The binder covers a surface of insect N-alpha-acetyltransferase 80 made largely of loops, with strands and short helices alongside. It is a 75-residue helical minibinder. All structures and binding effects here are computed predictions, not measurements.

Target sequence: MEFENLSVLLLHYYPEYLKQCCDLINEEWPRSETARMMSLQASCDALPTSFIIVDDKKLVIGHCKLTPIPSIPESCFVETVVIKKNLRGKRLGSYLMRYIEDYCKNVLHLKMIHLSTKGQEDFYAKLGYTVCKPVSIYGTYVPNNFIPESHSHKTDNSVPQENTPSTGAPPPPPPPMPKTGLNSNINSNIKSNKTFMYKDLIW

Starting binder: MFISEPEYLVRKIRAIRAEARKELSPENLKIFEKIYEIIEVEFLQGPIEDDEELEQLREAAEELEKLYEELLRSQ

Backbone model:
Amino acid sequence: MEFENLSVLLLHYYPEYLKQCCDLINEEWPRSETARMMSLQASCDALPTSFIIVDDKKLVIGHCKLTPIPSIPESCFVETVVIKKNLRGKRLGSYLMRYIEDYCKNVLHLKMIHLSTKGQEDFYAKLGYTVCKPVSIYGTYVPNNFIPESHSHKTDNSVPQENTPSTGAPPPPPPPMPKTGLNSNINSNIKSNKTFMYKDLIW
Amino acid sequence: MFISEPEYLVRKIRAIRAEARKELSPENLKIFEKIYEIIEVEFLQGPIEDDEELEQLREAAEELEKLYEELLRSQ
Repeated sequence: MEFENLSVLLLHYYPEYLKQCCDLINEEWPRSETARMMSLQASCDALPTSFIIVDDKKLVIGHCKLTPIPSIPESCFVETVVIKKNLRGKRLGSYLMRYIEDYCKNVLHLKMIHLSTKGQEDFYAKLGYTVCKPVSIYGTYVPNNFIPESHSHKTDNSVPQENTPSTGAPPPPPPPMPKTGLNSNINSNIKSNKTFMYKDLIW
Repeated sequence: MFISEPEYLVRKIRAIRAEARKELSPENLKIFEKIYEIIEVEFLQGPIEDDEELEQLREAAEELEKLYEELLRSQ
């Protein structure tokens, strides 16, 4: 009922909204305008894709972005979910998420959606998302050096003990960081401040 | 065609790791991999959303590169 005068648009078809979208996101997560504009200008039909909510006054009031997950081609990653501050608490976030879930299922033919959040876990749980292991939007690993030291077969009987994260098994949490100058937890388990969640779309 | 600075830095960090796996002795590689795994968990699995995170990623890339060069020189 309160959404009759709203449109969800794909940003790359409406470049007149780029600046407003940049300003909206930067209110929540400040970055240089140049870097943010370049990221938004990469929107396209094939992913990454930025979606905006525009009201009847031609104002951008919401955004989210879909990004490929290289290791999980049947899914995508939702990032940069923003609703204008004075319009929060009016179910616009749910509205946007339902729109993009339908888009992922029926336009992109994806089977899953992934995301991460830092403090909105209950919101996404109510939308049907479940906590999962971390995923990377930057790809998993580096190409091999073409000819490994011994040979190219997968089963190396002299397996390099702790440095085989490319063997397909997810590695355990890393050991404490010895001394890098990074301000991170160096004790037992390094924990991300982000919670990763996912939802199946195959219904 | 365009890659963001976070993606550039992640690719750089992973390229340094690939070199380290080729060039470092087993003992030095253990040292390198412990620090690399911390960076992987902290920075390389989700988006980098703001300037504070981006600066931390820049610092991680610099520290890892310095570590690699020190280890390589020591052997």

The binder's loop between helices 2 and 3 lies across the target, from Pro134 and Tyr138 to Trp29, while helices 1 and 2 touch the target's Tyr138 and Ile190, respectively. Each candidate mutates the best binder so far, called the parent.

## Candidate 1

Relative to the parent, leucine in place of Gln45 makes the predicted interaction stronger. In the binder's loop, glutamine packs against the target's Pro134. Leucine adds Ser136 and a backbone hydrogen bond with Ile137 as the pose shifts. A nonpolar side chain probably suits the proline ring better. This becomes the parent.

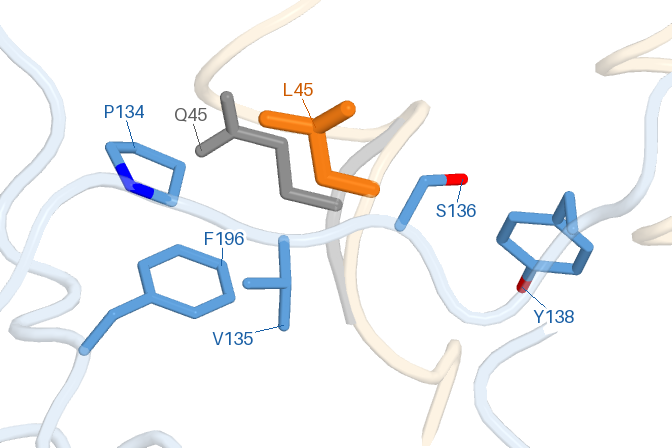
Leucine in place of Gln45 near the target's Pro134 and Ser136, with the old side chain gray, the new orange and target residues blue. Here and below, any dashes link polar atoms that lie close in one sampled model; the text counts only contacts that most of the models share.

## Candidate 2

With tyrosine in place of Phe43 and lysine in place of Leu44, predicted binding deteriorates sharply. The originals, where helix 2 meets the loop, only graze the target around Tyr138. The variant has no reliable pose, so the cause is unclear.

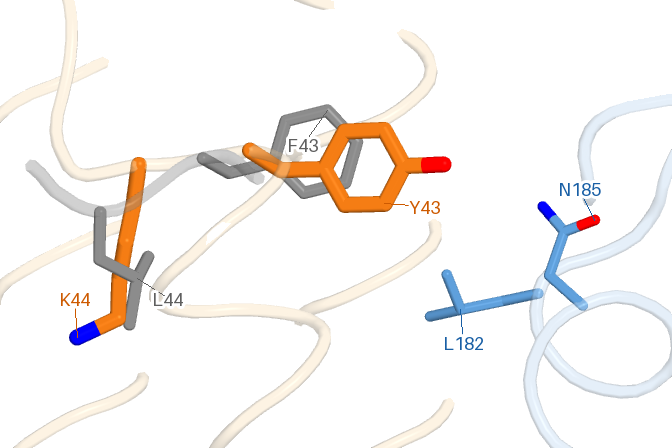
Tyr43 and Lys44 laid onto the parent's pose, with the target's Leu182 and Asn185.

## Candidate 3

In simulations, the variant with arginine in place of Glu19 and proline in place of Glu49 is predicted to bind far less favorably than the parent. Glu19, in helix 1, has no steady contact. Glu49, in the loop, packs on the target's Trp29 and hydrogen-bonds to Thr80 and, through its backbone, Arg36. No dependable pose emerges, perhaps because proline restricts the loop's shape.

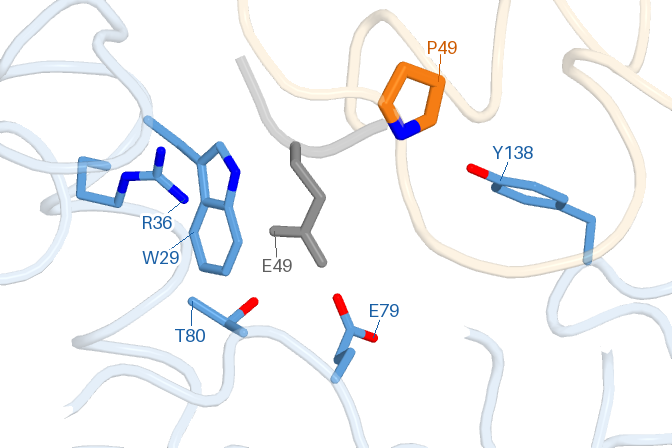
Proline in place of Glu49 on the parent's pose, with the target's Trp29, Arg36 and Thr80.

## Candidate 4

Next to the parent, the variant with arginine in place of Glu19 and asparagine in place of Asp51 is predicted to bind worse. Position 19 stays off the interface. Asn51, at the start of helix 3, keeps aspartate's backbone bond with the target's Pro30 and its packing on Arg31. Losing negative charge beside that arginine may hurt, though neither mutation is isolated.

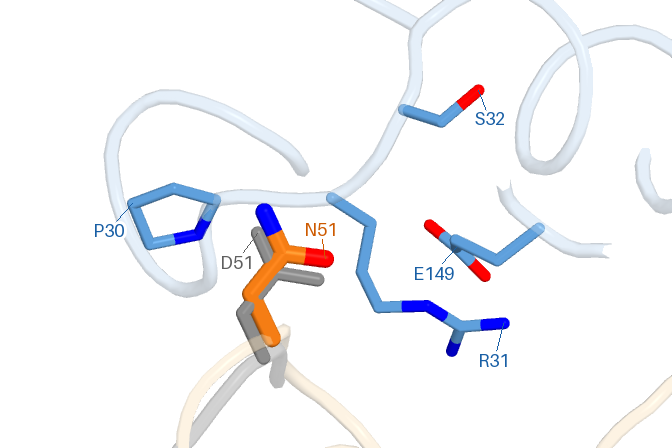
Asparagine in place of Asp51, with the target's Pro30, Arg31 and Ser32.

## Candidate 5

Tryptophan in place of Pro6 and tyrosine in place of Glu65 together weaken the modelled interaction. Pro6, in helix 1, brushes the target's Arg31 and Tyr138, whereas tryptophan finds no steady partner. Position 65, in helix 3, has none either way. The binder docks differently, which these contacts do not explain.

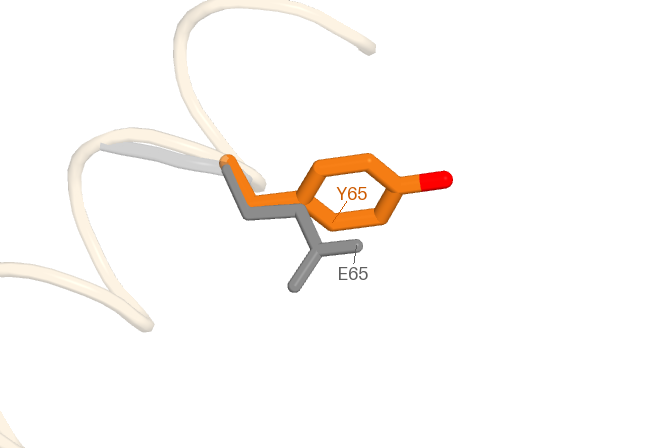
Tyrosine in place of Glu65, with no target residue near enough to draw.

## Candidate 6

With lysine in place of Ile38 and alanine in place of Gly46, binding is expected to improve. In helix 2, position 38 goes from packing on the target's Ile190 to skimming it. In the loop, position 46 trades a backbone bond to the target's Tyr138 for packing on Phe196. A methyl group against an aromatic ring is a plausible gain, but the mutations come as a pair. Both carry forward.

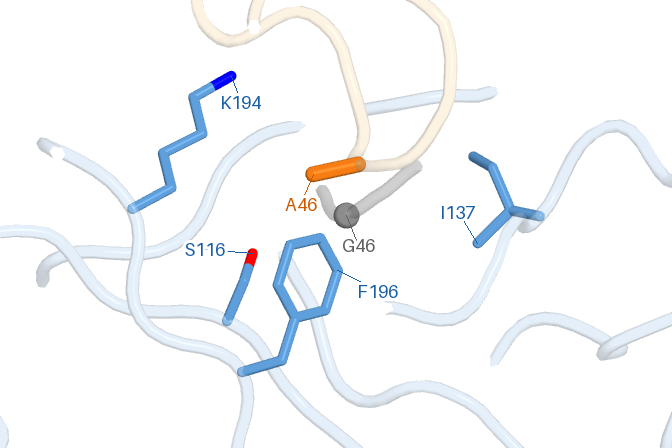
Alanine in place of Gly46, with the target's Ile137, Lys194 and Phe196.

## Candidate 7

The variant with proline in place of Glu42 and alanine in place of Leu45 is computed to bind less favorably than the parent. Position 42, in helix 2, moves from the target's Ile190 to Ser192. Ala45 stays in contact with the target's Ser136, Ile137 and Phe196 but no longer reaches Pro134. Lost packing or a proline-strained helix could be responsible.

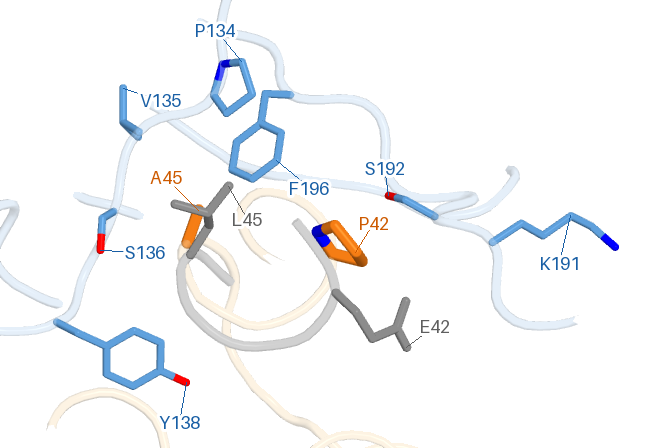
Pro42 and Ala45, with the target's Pro134, Ser192 and Phe196.

## Candidate 8

Next to the parent, the variant with arginine in place of Asp51 is predicted to bind much worse. The backbone bond with the target's Pro30 survives, but the packing and salt bridge that aspartate now makes with Arg31 vanish. This single mutation suggests that the position needs a charge opposite to the target's arginine.

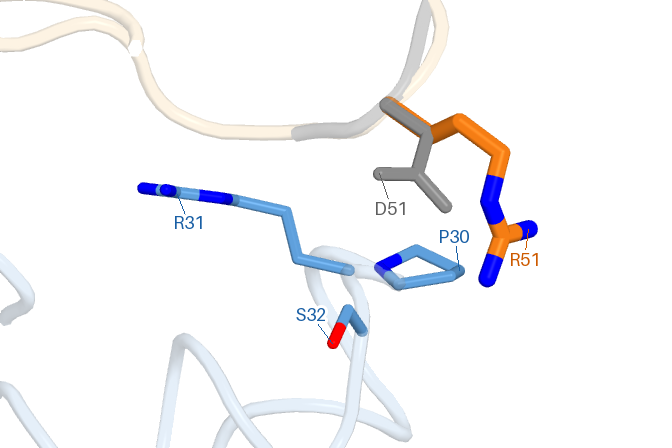
Arginine in place of Asp51, with the target's Pro30 and Arg31.

## Candidate 9

Relative to the parent, lysine in place of Glu42 makes the computed interaction weaker. Lysine keeps the packing on the target's Ile190 and adds packing and a hydrogen bond at Lys191. However, it lies close to the target's Lys118, and repulsion may outweigh those gains.

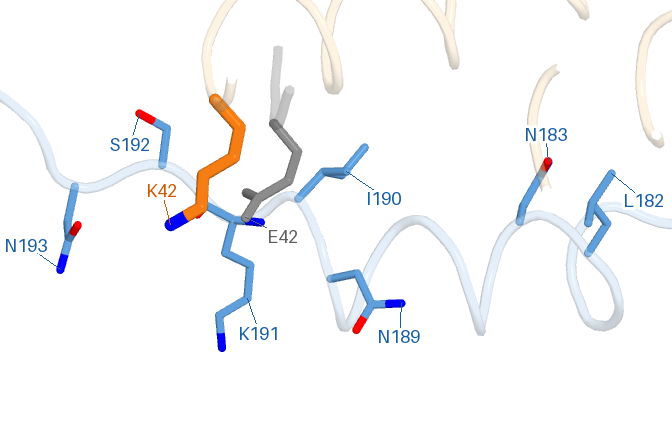
Lysine in place of Glu42, with the target's Ile190 and Lys191.

## Candidate 10

With phenylalanine in place of Leu45 and glycine in place of Asp51, predicted binding deteriorates greatly. Phe45 keeps leucine's contacts and adds the target's Val135. Gly51 keeps the backbone bond with the target's Pro30 but loses Arg31. That loss fits the other results at position 51, although phenylalanine may contribute.

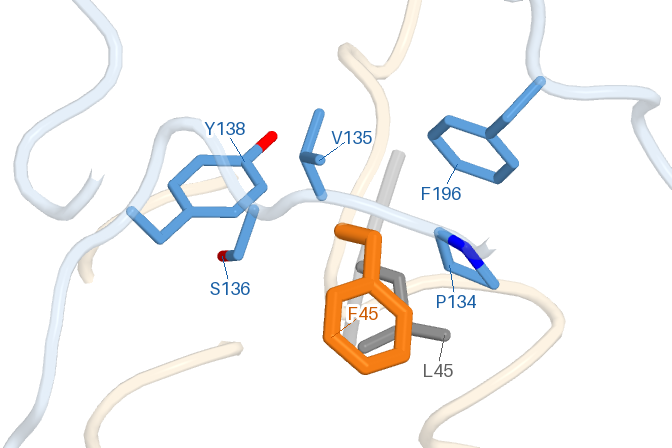
Phenylalanine in place of Leu45, with the target's Pro134, Val135 and Phe196.

## Candidate 11

In simulations, the variant with leucine in place of Glu49 is predicted to bind less favorably than the parent. Both residues pack on the target's Trp29, and leucine adds a backbone bond to Arg36. The local contacts do not explain the decline, but the shifted pose costs the binder's Leu44 its backbone bond to the target's Ser136.

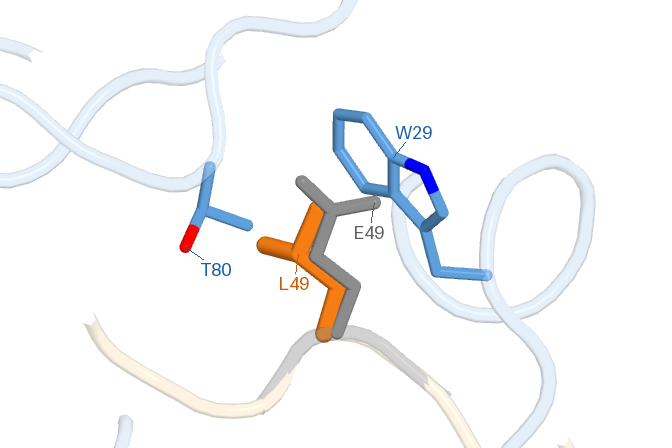
Leucine in place of Glu49, with the target's Trp29 and Thr80.

## Candidate 12

Next to the parent, the variant with glutamate in place of Asp50 is predicted to bind worse. This loop position packs on the target's Trp29 and Pro30 in both forms. The extra methylene may nudge the pose, since the binder's Arg11 leaves the target's Pro143.

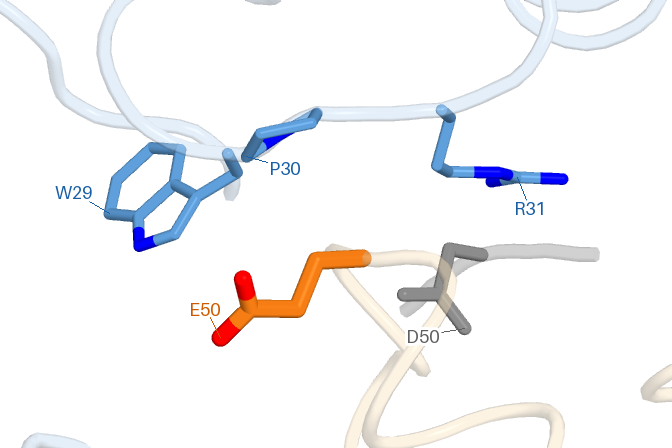
Glutamate in place of Asp50, with the target's Trp29 and Pro30.

## Candidate 13

Methionine in place of Glu53 weakens the predicted interaction. From helix 3, glutamate forms a salt bridge with the target's Lys194, which uncharged methionine hardly reaches. The bridge between the binder's Asp51 and the target's Arg31 also breaks, so lost charge pairing is a likely cause.

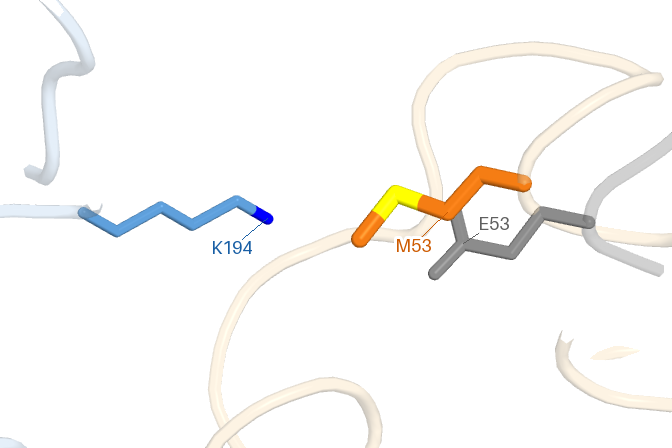
Methionine in place of Glu53, with the target's Lys194.

## Candidate 14

With arginine in place of Glu5 and isoleucine in place of Arg11, both in helix 1, modelled binding deteriorates. Position 5 goes from no steady contact to grazing the target's Met38, and position 11 swaps the target's Pro143 for Phe146. Contacts made by the binder's Ile39, Leu44 and Asp51 disappear, perhaps outweighing new bonds from its Glu42.

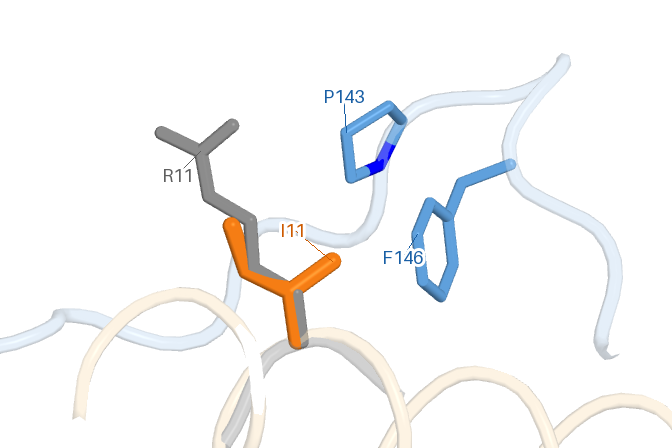
Isoleucine in place of Arg11, with the target's Pro143 and Phe146.

## Candidate 15

The variant with glycine in place of Leu44 and lysine in place of Glu49 is computed to bind more favorably than the parent. Gly44 keeps the backbone bond to the target's Ser136, which needs no side chain. Lys49 still packs on the target's Trp29 and gains a backbone bond to Arg36, but so does the less favorable Leu49. Positive charge may suit a site where Glu49 earlier lay near the target's Glu79, or glycine may relax the loop. Both mutations are kept.

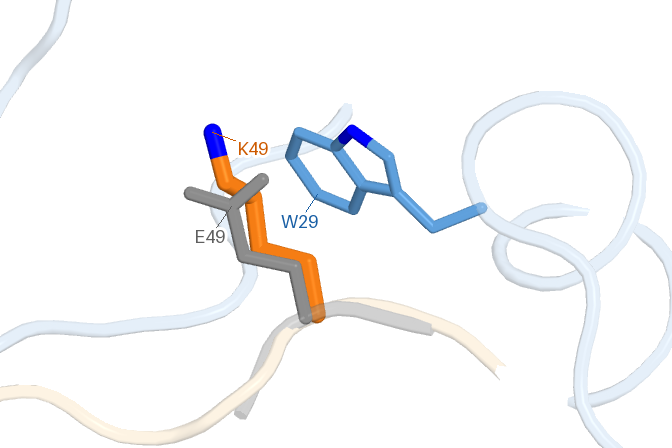
Lysine in place of Glu49, with the target's Trp29.

## What the target wants

Candidate 15 is the best design, with Lys38, Gly44, Leu45, Ala46 and Lys49, and is predicted to bind far better than the start.

Final binder: MFISEPEYLVRKIRAIRAEARKELSPENLKIFEKIYEKIEVEFGLAPIKDDEELEQLREAAEELEKLYEELLRSQ

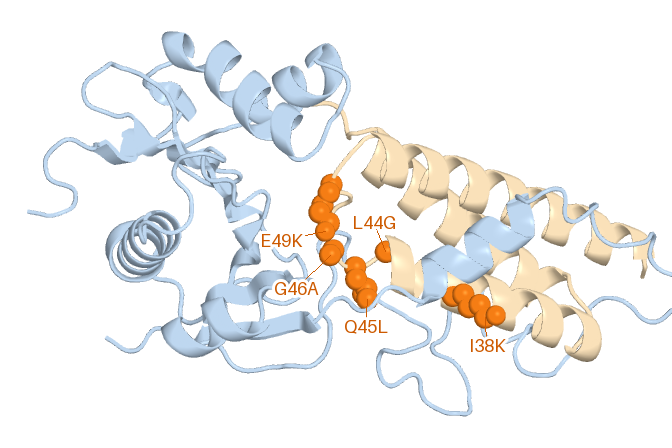
The final complex, with the target pale blue, the binder pale orange and mutated side chains as orange spheres.

The binder's positions 44 to 51 carry most of the interface. The predictions favor leucine at 45 against the target's Pro134 and Phe196, with Pro47 against the target's Phe77 and Ile137. They also favor glycine at 44, alanine at 46 and lysine at 49, though each is supported only as half of a pair.

Acidic side chains are preferred at binder positions 51 and 53, toward the target's Arg31 and Lys194, and the shorter aspartate at 50. The predictions disfavor positive charge at 42 or 51, leucine at 49 and, less certainly, proline at 42 or 49.